Tuning a nanobody against N-(5'-phosphoribosyl)anthranilate isomerase

The target is N-(5'-phosphoribosyl)anthranilate isomerase from Bacteroidales, possibly just one domain of the protein: MNLLVKVCGMTDGENIRRVEELGVDFIGFVFYPRSPRFVYQMPDYLPRRARRIGVFVNETKETVLTYADRFELDYVQLHGKESPLYCQSLRKSHGLKVIKAFHLATPRNVAATEAYHGTCDYFLFESKTPQLGGTGRQFDWSLLHRYAGRTPFFLSGGLNAGSANAIRQFHHPQLAGIDLNSRFETTPGLKDVERLRGFLQELTQ

The starting binder is a 114-residue nanobody (VHH): QVQLVESGGGLVQVGGSLRLSCVVSGSIPSLKDIGWYRQAPGKRREMVADIFSNGTQLYAGSVKGRFTISRDNAKKTSYLQMNNVKPEDTGVYYCRLGASKSYWGQGTQVTVSS

Folding the sequences together gives this model.
Amino acid sequence: MNLLVKVCGMTDGENIRRVEELGVDFIGFVFYPRSPRFVYQMPDYLPRRARRIGVFVNETKETVLTYADRFELDYVQLHGKESPLYCQSLRKSHGLKVIKAFHLATPRNVAATEAYHGTCDYFLFESKTPQLGGTGRQFDWSLLHRYAGRTPFFLSGGLNAGSANAIRQFHHPQLAGIDLNSRFETTPGLKDVERLRGFLQELTQ
Amino acid sequence: QVQLVESGGGLVQVGGSLRLSCVVSGSIPSLKDIGWYRQAPGKRREMVADIFSNGTQLYAGSVKGRFTISRDNAKKTSYLQMNNVKPEDTGVYYCRLGASKSYWGQGTQVTVSS
Repeated sequence: MNLLVKVCGMTDGENIRRVEELGVDFIGFVFYPRSPRFVYQMPDYLPRRARRIGVFVNETKETVLTYADRFELDYVQLHGKESPLYCQSLRKSHGLKVIKAFHLATPRNVAATEAYHGTCDYFLFESKTPQLGGTGRQFDWSLLHRYAGRTPFFLSGGLNAGSANAIRQFHHPQLAGIDLNSRFETTPGLKDVERLRGFLQELTQ
Repeated sequence: QVQLVESGGGLVQVGGSLRLSCVVSGSIPSLKDIGWYRQAPGKRREMVADIFSNGTQLYAGSVKGRFTISRDNAKKTSYLQMNNVKPEDTGVYYCRLGASKSYWGQGTQVTVSS
């Protein structure tokens, strides 16, 4: 199983370079001003091999396109209430690919993805990472099996260094990759390179 | 129909300061995302700073801590405050309105002398 690896929320050029050297597939930048990972300065190094993703929340198309031009983004990730029409119209712009994020907490949240069929290149599903409960480990990813669409997706939602076994045991025909962010940081916007290295090595075992 | 006019360029000594202005006129309802670029002789035009309609800012790493971009929506004007200028800041400074389809000013020359 060859999972794509997305590392999101990066801000610092040297940190970006070191993470890219691990062989990750995507590096993400957050362009939402209220995020502690918001990019307010152009990093002095941008990915040369990994694909570039810009993350937006309910932003105007004009501003999304401005960031895509400045950062030479390959993908835009829409993490708000952006409509299927908005997603589709962005895909027609300058060869951009579109990721639409969904928070999956209920079957209704899964059903909402149906309206986005054919409008996005990937989905990103934020679901609770499995954790130990009173009766042992629970797999909060059970809702993901309700997803019957054809759009491939990234698994997200608090993945951490202990998640490798749960990821290896999770099977879905549309699972394309994983999204790594806050649980792999030294501080917001700076990734712990050695923690990422160790996790990626464990994941491939 | 949309014109951008830069002003405030000129000769400035290393370590000095200069303030550039970009006035946008013509048939636009509001000042949109606007930025500053510069081009040194023989080099490609490069981004210096952007200020977005929501007020957030983005800077090139080469100018961080030295330059400040701002906007006055009522005057449809963007400003670039250049402090502690260096020889590598020499070039023609352009303002840019928009993204893929964008409007450019004619530029204003900044020359940093020792």

Every structure and binding outcome here is a computational prediction, and none comes from an assay. Residues are numbered sequentially along each chain, with no antibody numbering scheme.

The site has two parts. A helical stretch of the target presents E62, T63, L65, T66, Y67, D69, R70 and F71, a mix of charged, small polar and hydrophobic side chains. Beside it, target loops contribute F31, P33, F38, V39, Y40, Q41, M42 and E59.

In the starting model, the nanobody's CDR1 and CDR3 lie mainly against the helix, while CDR2 spans helix and loops. Binder D50 forms a salt bridge with target R70, and binder R96 forms one with target D69. Each step below makes one mutation in the nanobody and compares it with the current lead, which at first is the starting design.

Step 1. What does G98L, a leucine in place of a CDR3 glycine, do to the design? Result: computed binding goes down sharply, and the starting design stays in the lead. Binder G98 only grazes target T66 and R70, and with leucine there the nanobody has no reliably predicted pose. A glancing contact can look like spare room, but glycine has no side chain and can adopt backbone angles that other residues find costly. Leucine may crowd the helix or reshape the loop.

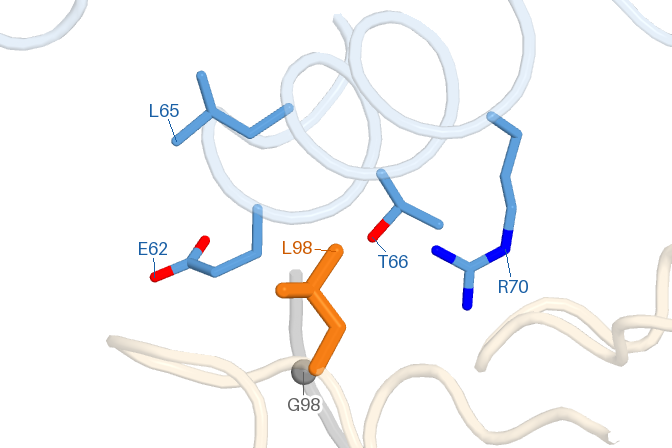
G98L beside target E62, L65, T66 and R70, with the old side chain in gray, the new one in orange and the target's residues in blue. Only one of the repeated predictions is pictured each time, with dashes for its possible hydrogen bonds; a bond that most other predictions lack is treated as absent in the text.

Step 2. How does D33R, a charge reversal in CDR1, fare? Result: it underperforms badly in silico and is dropped. Binder D33 rests against target T63 and T66 and hydrogen bonds to both, whereas the arginine variant cannot be placed on the target with confidence. A positive charge might seem a good match for nearby target E62, but arginine is much longer than aspartate and may not fit against the threonines.

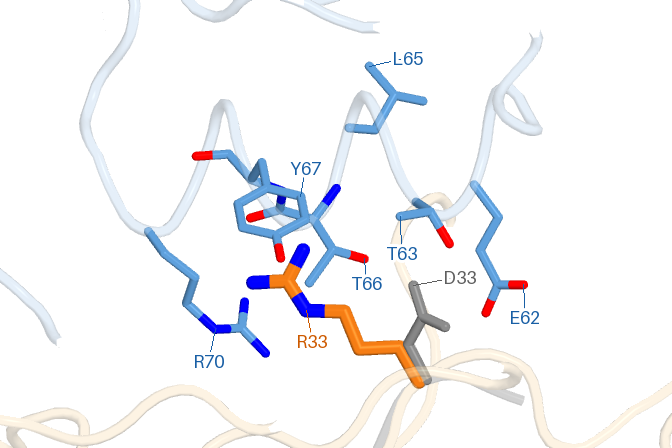
D33R laid onto the earlier design's pose, with target E62, T63, T66 and R70 among the residues drawn.

Step 3. What happens with L58Y, which puts an aromatic ring in CDR2? Result: computed binding falls a long way, so leucine stays. Binder L58 packs against target Q41, M42 and F71. Tyrosine keeps Q41 and F71, trades M42 for V39 and Y67, and hydrogen bonds to Y67 and the V39 backbone. Elsewhere, binder N54 gains contact with target P33, but packing is lost between binder D33 and target T63, binder M47 and target M42, and binder T56 and target P33. The larger ring seems to make its new bonds at the cost of shifting the surrounding interface.

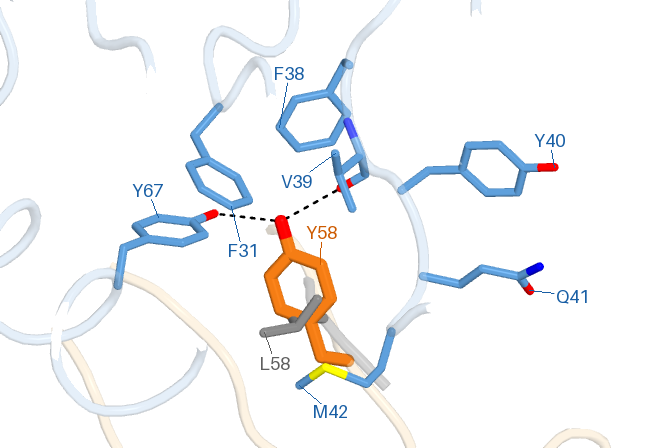
L58Y among target residues including V39, Q41, M42 and Y67.

Step 4. How does the polar mutation G98N compare with the current lead? Result: it underperforms by a wide margin in silico and is set aside. The glycine's light touch on target T66 and R70 gives way to a model with no dependable binding pose. Asparagine is polar and tolerates unusual backbone angles better than most residues, so leucine's greasiness is unlikely to be the whole explanation for step 1.

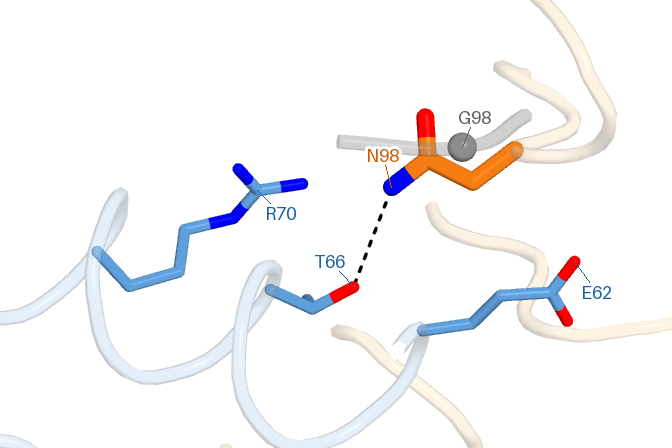
G98N with target E62, T66 and R70.

Step 5. And what about G98V, with its short, branched side chain? Result: there is a large drop in computed binding, and glycine is retained. Where G98 skims target T66 and R70, valine leaves the nanobody's position uncertain. Valine branches right next to the backbone, adding bulk close in and restricting the loop's shape. Either effect could matter here.

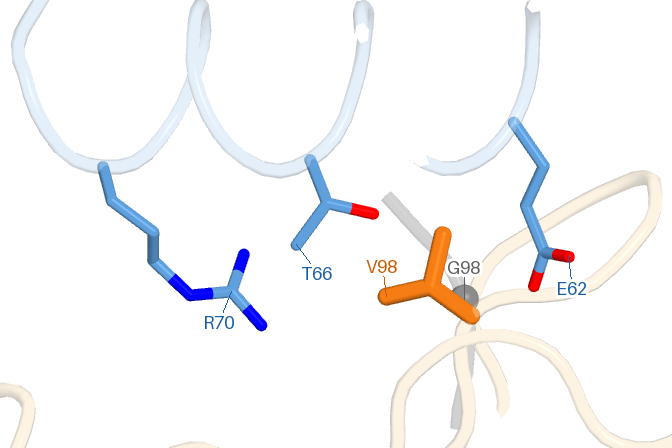
G98V superimposed on the earlier design's pose, near target E62, T66 and R70.

Step 6. What is the effect of F52L, an aromatic-to-aliphatic swap in CDR2? Result: the variant heavily underperforms the current lead in silico and goes no further. Binder F52 lies across target T63, T66 and Y67, and no trustworthy pose emerges with leucine. Both side chains are hydrophobic, so the broad, flat shape of the ring is probably what suits this face of the helix.

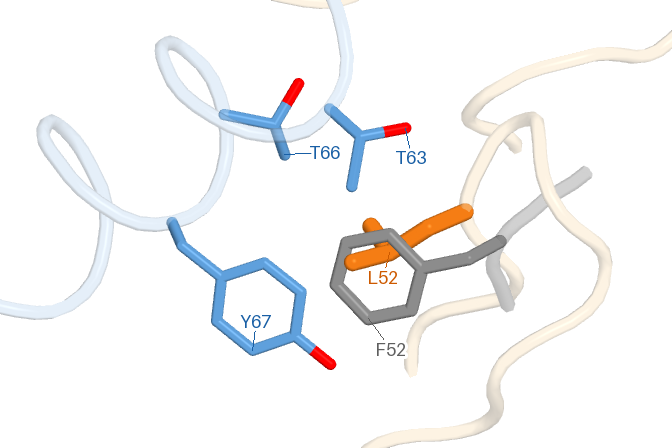
F52L next to target T63, T66 and Y67.

Step 7. What follows from S100K, which adds a positive charge to CDR3? Result: computed binding goes up, and this variant becomes the current lead. Binder S100 touches target H94 and hydrogen bonds to it. Lysine gives that up and only brushes target D69, while binder L58 picks up packing against target Y40. A positive charge near the acidic D69 may help, but no salt bridge from K100 appears, and the contacts explain the gain only in part.

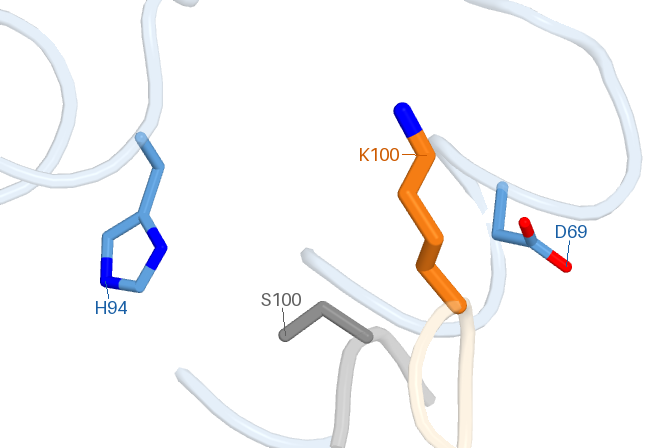
S100K with target D69 and H94.

Step 8. How does the S100K design respond to D33Y in CDR1? Result: computed binding goes down steeply, and the mutation is discarded. In the current lead, binder D33 hydrogen bonds to target T63 and T66 and packs against E62 and T66. Its backbone also bonds to E62, although the two negative side chains sit close together. Tyrosine removes that repulsion, yet yields no convincing pose. As with arginine, size is the likely problem.

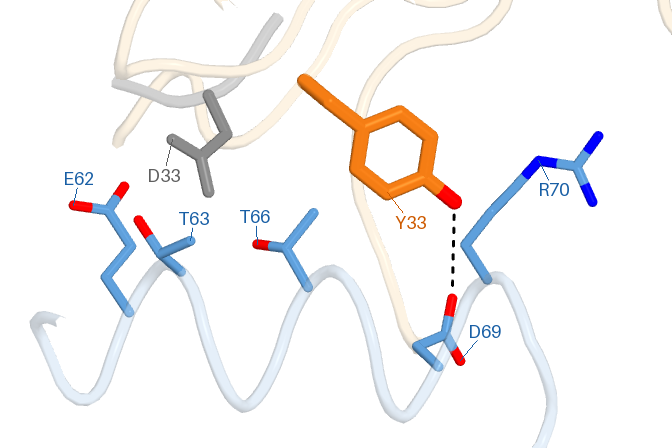
D33Y with target E62, T63, T66, D69 and R70.

Step 9. What comes of F52G, which removes a CDR2 side chain altogether? Result: it falls far short of the current lead in silico, so phenylalanine remains. Glycine has nothing to replace the ring's packing on target T63, T66 and Y67, and the prediction settles on no clear pose. It probably leaves a gap over the helix and may also loosen CDR2.

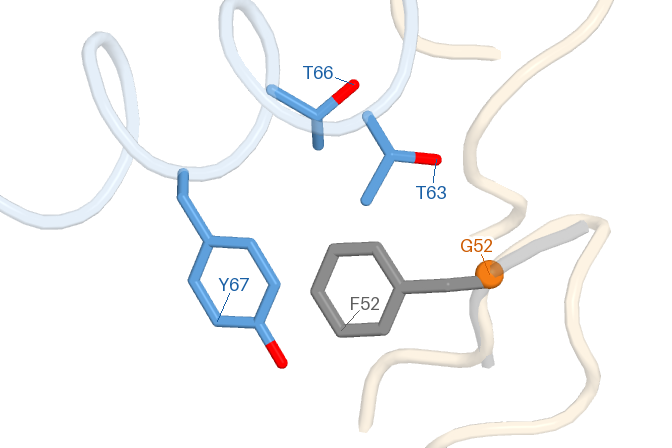
F52G laid onto the earlier design's pose, facing target T63, T66 and Y67.

Step 10. What does T56N, an exchange of small polar residues in CDR2, change? Result: it outperforms the current lead in silico and is carried forward alongside S100K. Binder T56 packs on target P33 and F38. Asparagine keeps both contacts and adds a hydrogen bond to target Y67. Its amide reaches a little farther than the threonine hydroxyl, which plausibly lets it gain a partner without disturbing the packing.

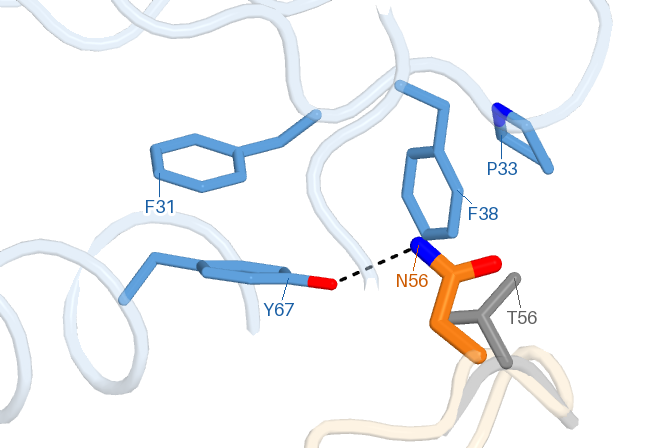
T56N among target F31, P33, F38 and Y67.

Step 11. How does F52L behave now that S100K and T56N are in place? Result: computed binding is again much lower, and the current lead is unchanged. This time there is a pose to inspect, in which leucine keeps target T66 and Y67 but loses T63. Binder K32 gains a salt bridge to target E62, and binder S53 and N54 gain packing on target E62 and T63, respectively. Meanwhile, binder D33 loses its hydrogen bond to target T63, binder Y37 loses its bond to target R70, and binder N56 comes away from target P33. The interface appears to rearrange around the smaller side chain without making up for the ring.

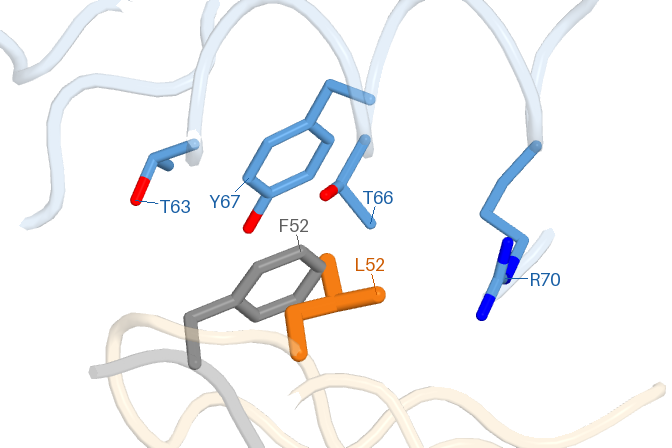
F52L with target T63, T66, Y67 and R70.

Step 12. What does the hydrophobic mutation N54L do in CDR2? Result: it underperforms severely in silico and is not kept. Binder N54 hydrogen bonds to target E59. Leucine is similar in size, but its side chain cannot make that bond and only just reaches E59. Binder L58 also loses its packing on target Y40. The likely lesson is that this exposed carboxylate prefers a hydrogen bond donor to a hydrocarbon neighbor.

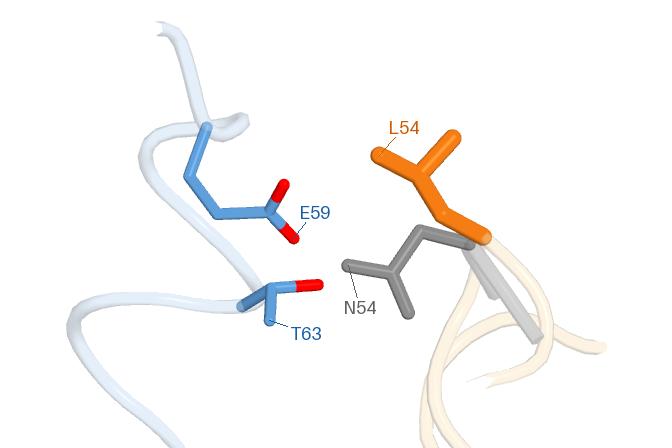
N54L beside target E59 and T63.

Step 13. How does K100H compare at the CDR3 position changed in step 7? Result: computed binding goes down, so lysine stays. Binder K100 makes marginal contact with target D69, while histidine has no lasting contact with the target. Histidine is shorter and mostly uncharged at neutral pH. Lysine's edge over both it and serine fits a loose electrostatic attraction, though such a faint contact is thin evidence.

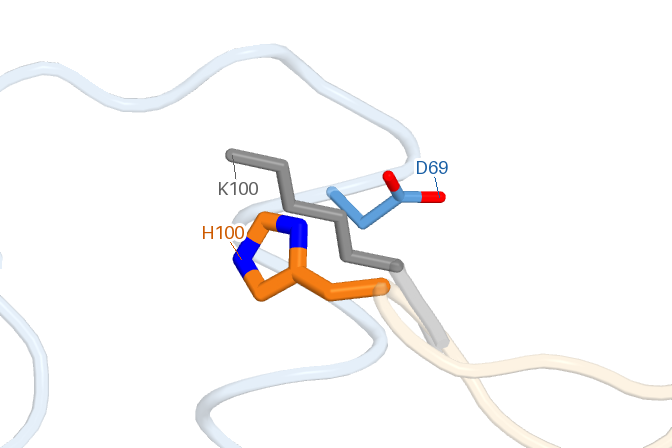
K100H near target D69.

Step 14. What happens when G98Q puts a long, flexible polar side chain in CDR3? Result: it underperforms drastically in silico, and the current lead stands. In that lead, the backbone of binder G98 hydrogen bonds to target R70. With glutamine, no credible pose is found. Leucine, asparagine, valine and glutamine differ in shape and polarity but share an outcome, which suggests that the loop needs glycine's small size or backbone freedom to lie against the helix.

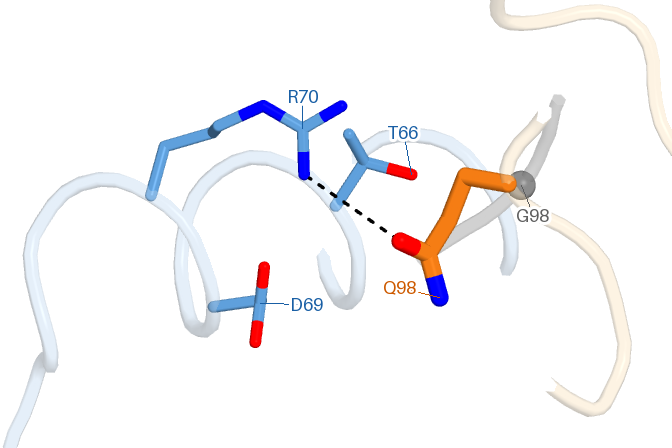
G98Q with target T66, D69 and R70.

Step 15. What does D33A, which trims a CDR1 side chain to a methyl group, do? Result: computed binding goes up, and the variant takes the lead. Alanine gives up the aspartate's hydrogen bonds to target T63 and T66, keeps the packing on T66, and removes the negative charge beside target E62. Binder N54 gains packing on target E59, as does binder A99 on target D69. Binder Y37 loses its hydrogen bond to target R70, and binder F52 no longer touches target T63. Relief of charge repulsion may outweigh the lost bonds. Since arginine and tyrosine also remove the negative charge, being small seems to matter as well.

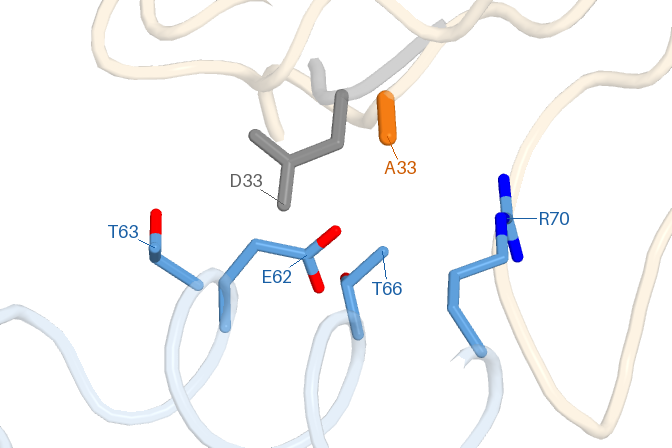
D33A with target E62, T63, T66 and R70.

The best design overall combines S100K, T56N and D33A. It far outperforms the starting nanobody in silico, and its interface is predicted with confidence.

Its sequence is: QVQLVESGGGLVQVGGSLRLSCVVSGSIPSLKAIGWYRQAPGKRREMVADIFSNGNQLYAGSVKGRFTISRDNAKKTSYLQMNNVKPEDTGVYYCRLGAKKSYWGQGTQVTVSS

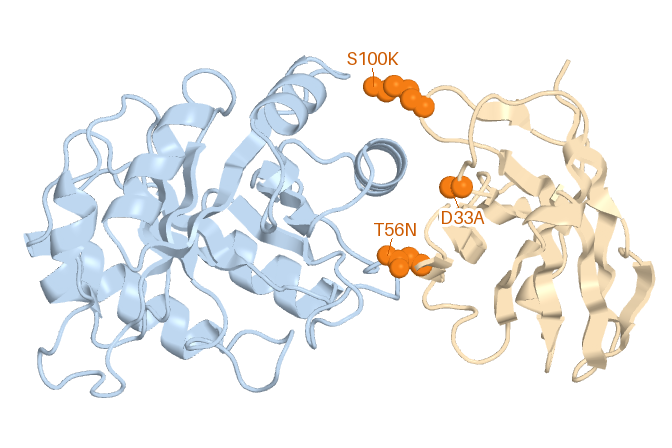
The whole final complex, with the target in pale blue, the binder in pale orange and the side chains that differ from the start as orange spheres.

So what does this target want from a binder? Along the helix, the predictions favor a close fit: an aromatic ring at binder position 52 over target T66 and Y67, a small neutral residue at 33 against T66, and glycine at 98, whose backbone bonds to target R70. Lysine is preferred at 100, near target D69. The salt bridges from binder D50 to target R70 and from binder R96 to target D69 are present in both the first and final models, although no step tests them.

Toward the loops, the predictions favor asparagine at binder positions 54 and 56, donating or sharing hydrogen bonds with target E59 and Y67, respectively. They also favor leucine at 58, packed among target Y40, Q41, M42 and F71. Next to it, binder Y59 pairs backbone to backbone with target Y40 and M42, another untested contact.

The changes to avoid, on these predictions, are adding a side chain at 98, placing bulk at 33, removing the ring at 52, enlarging 58 to tyrosine and making 54 hydrophobic. An acid at 33, close to target E62, also appears less favorable than alanine, even though it makes hydrogen bonds that alanine cannot.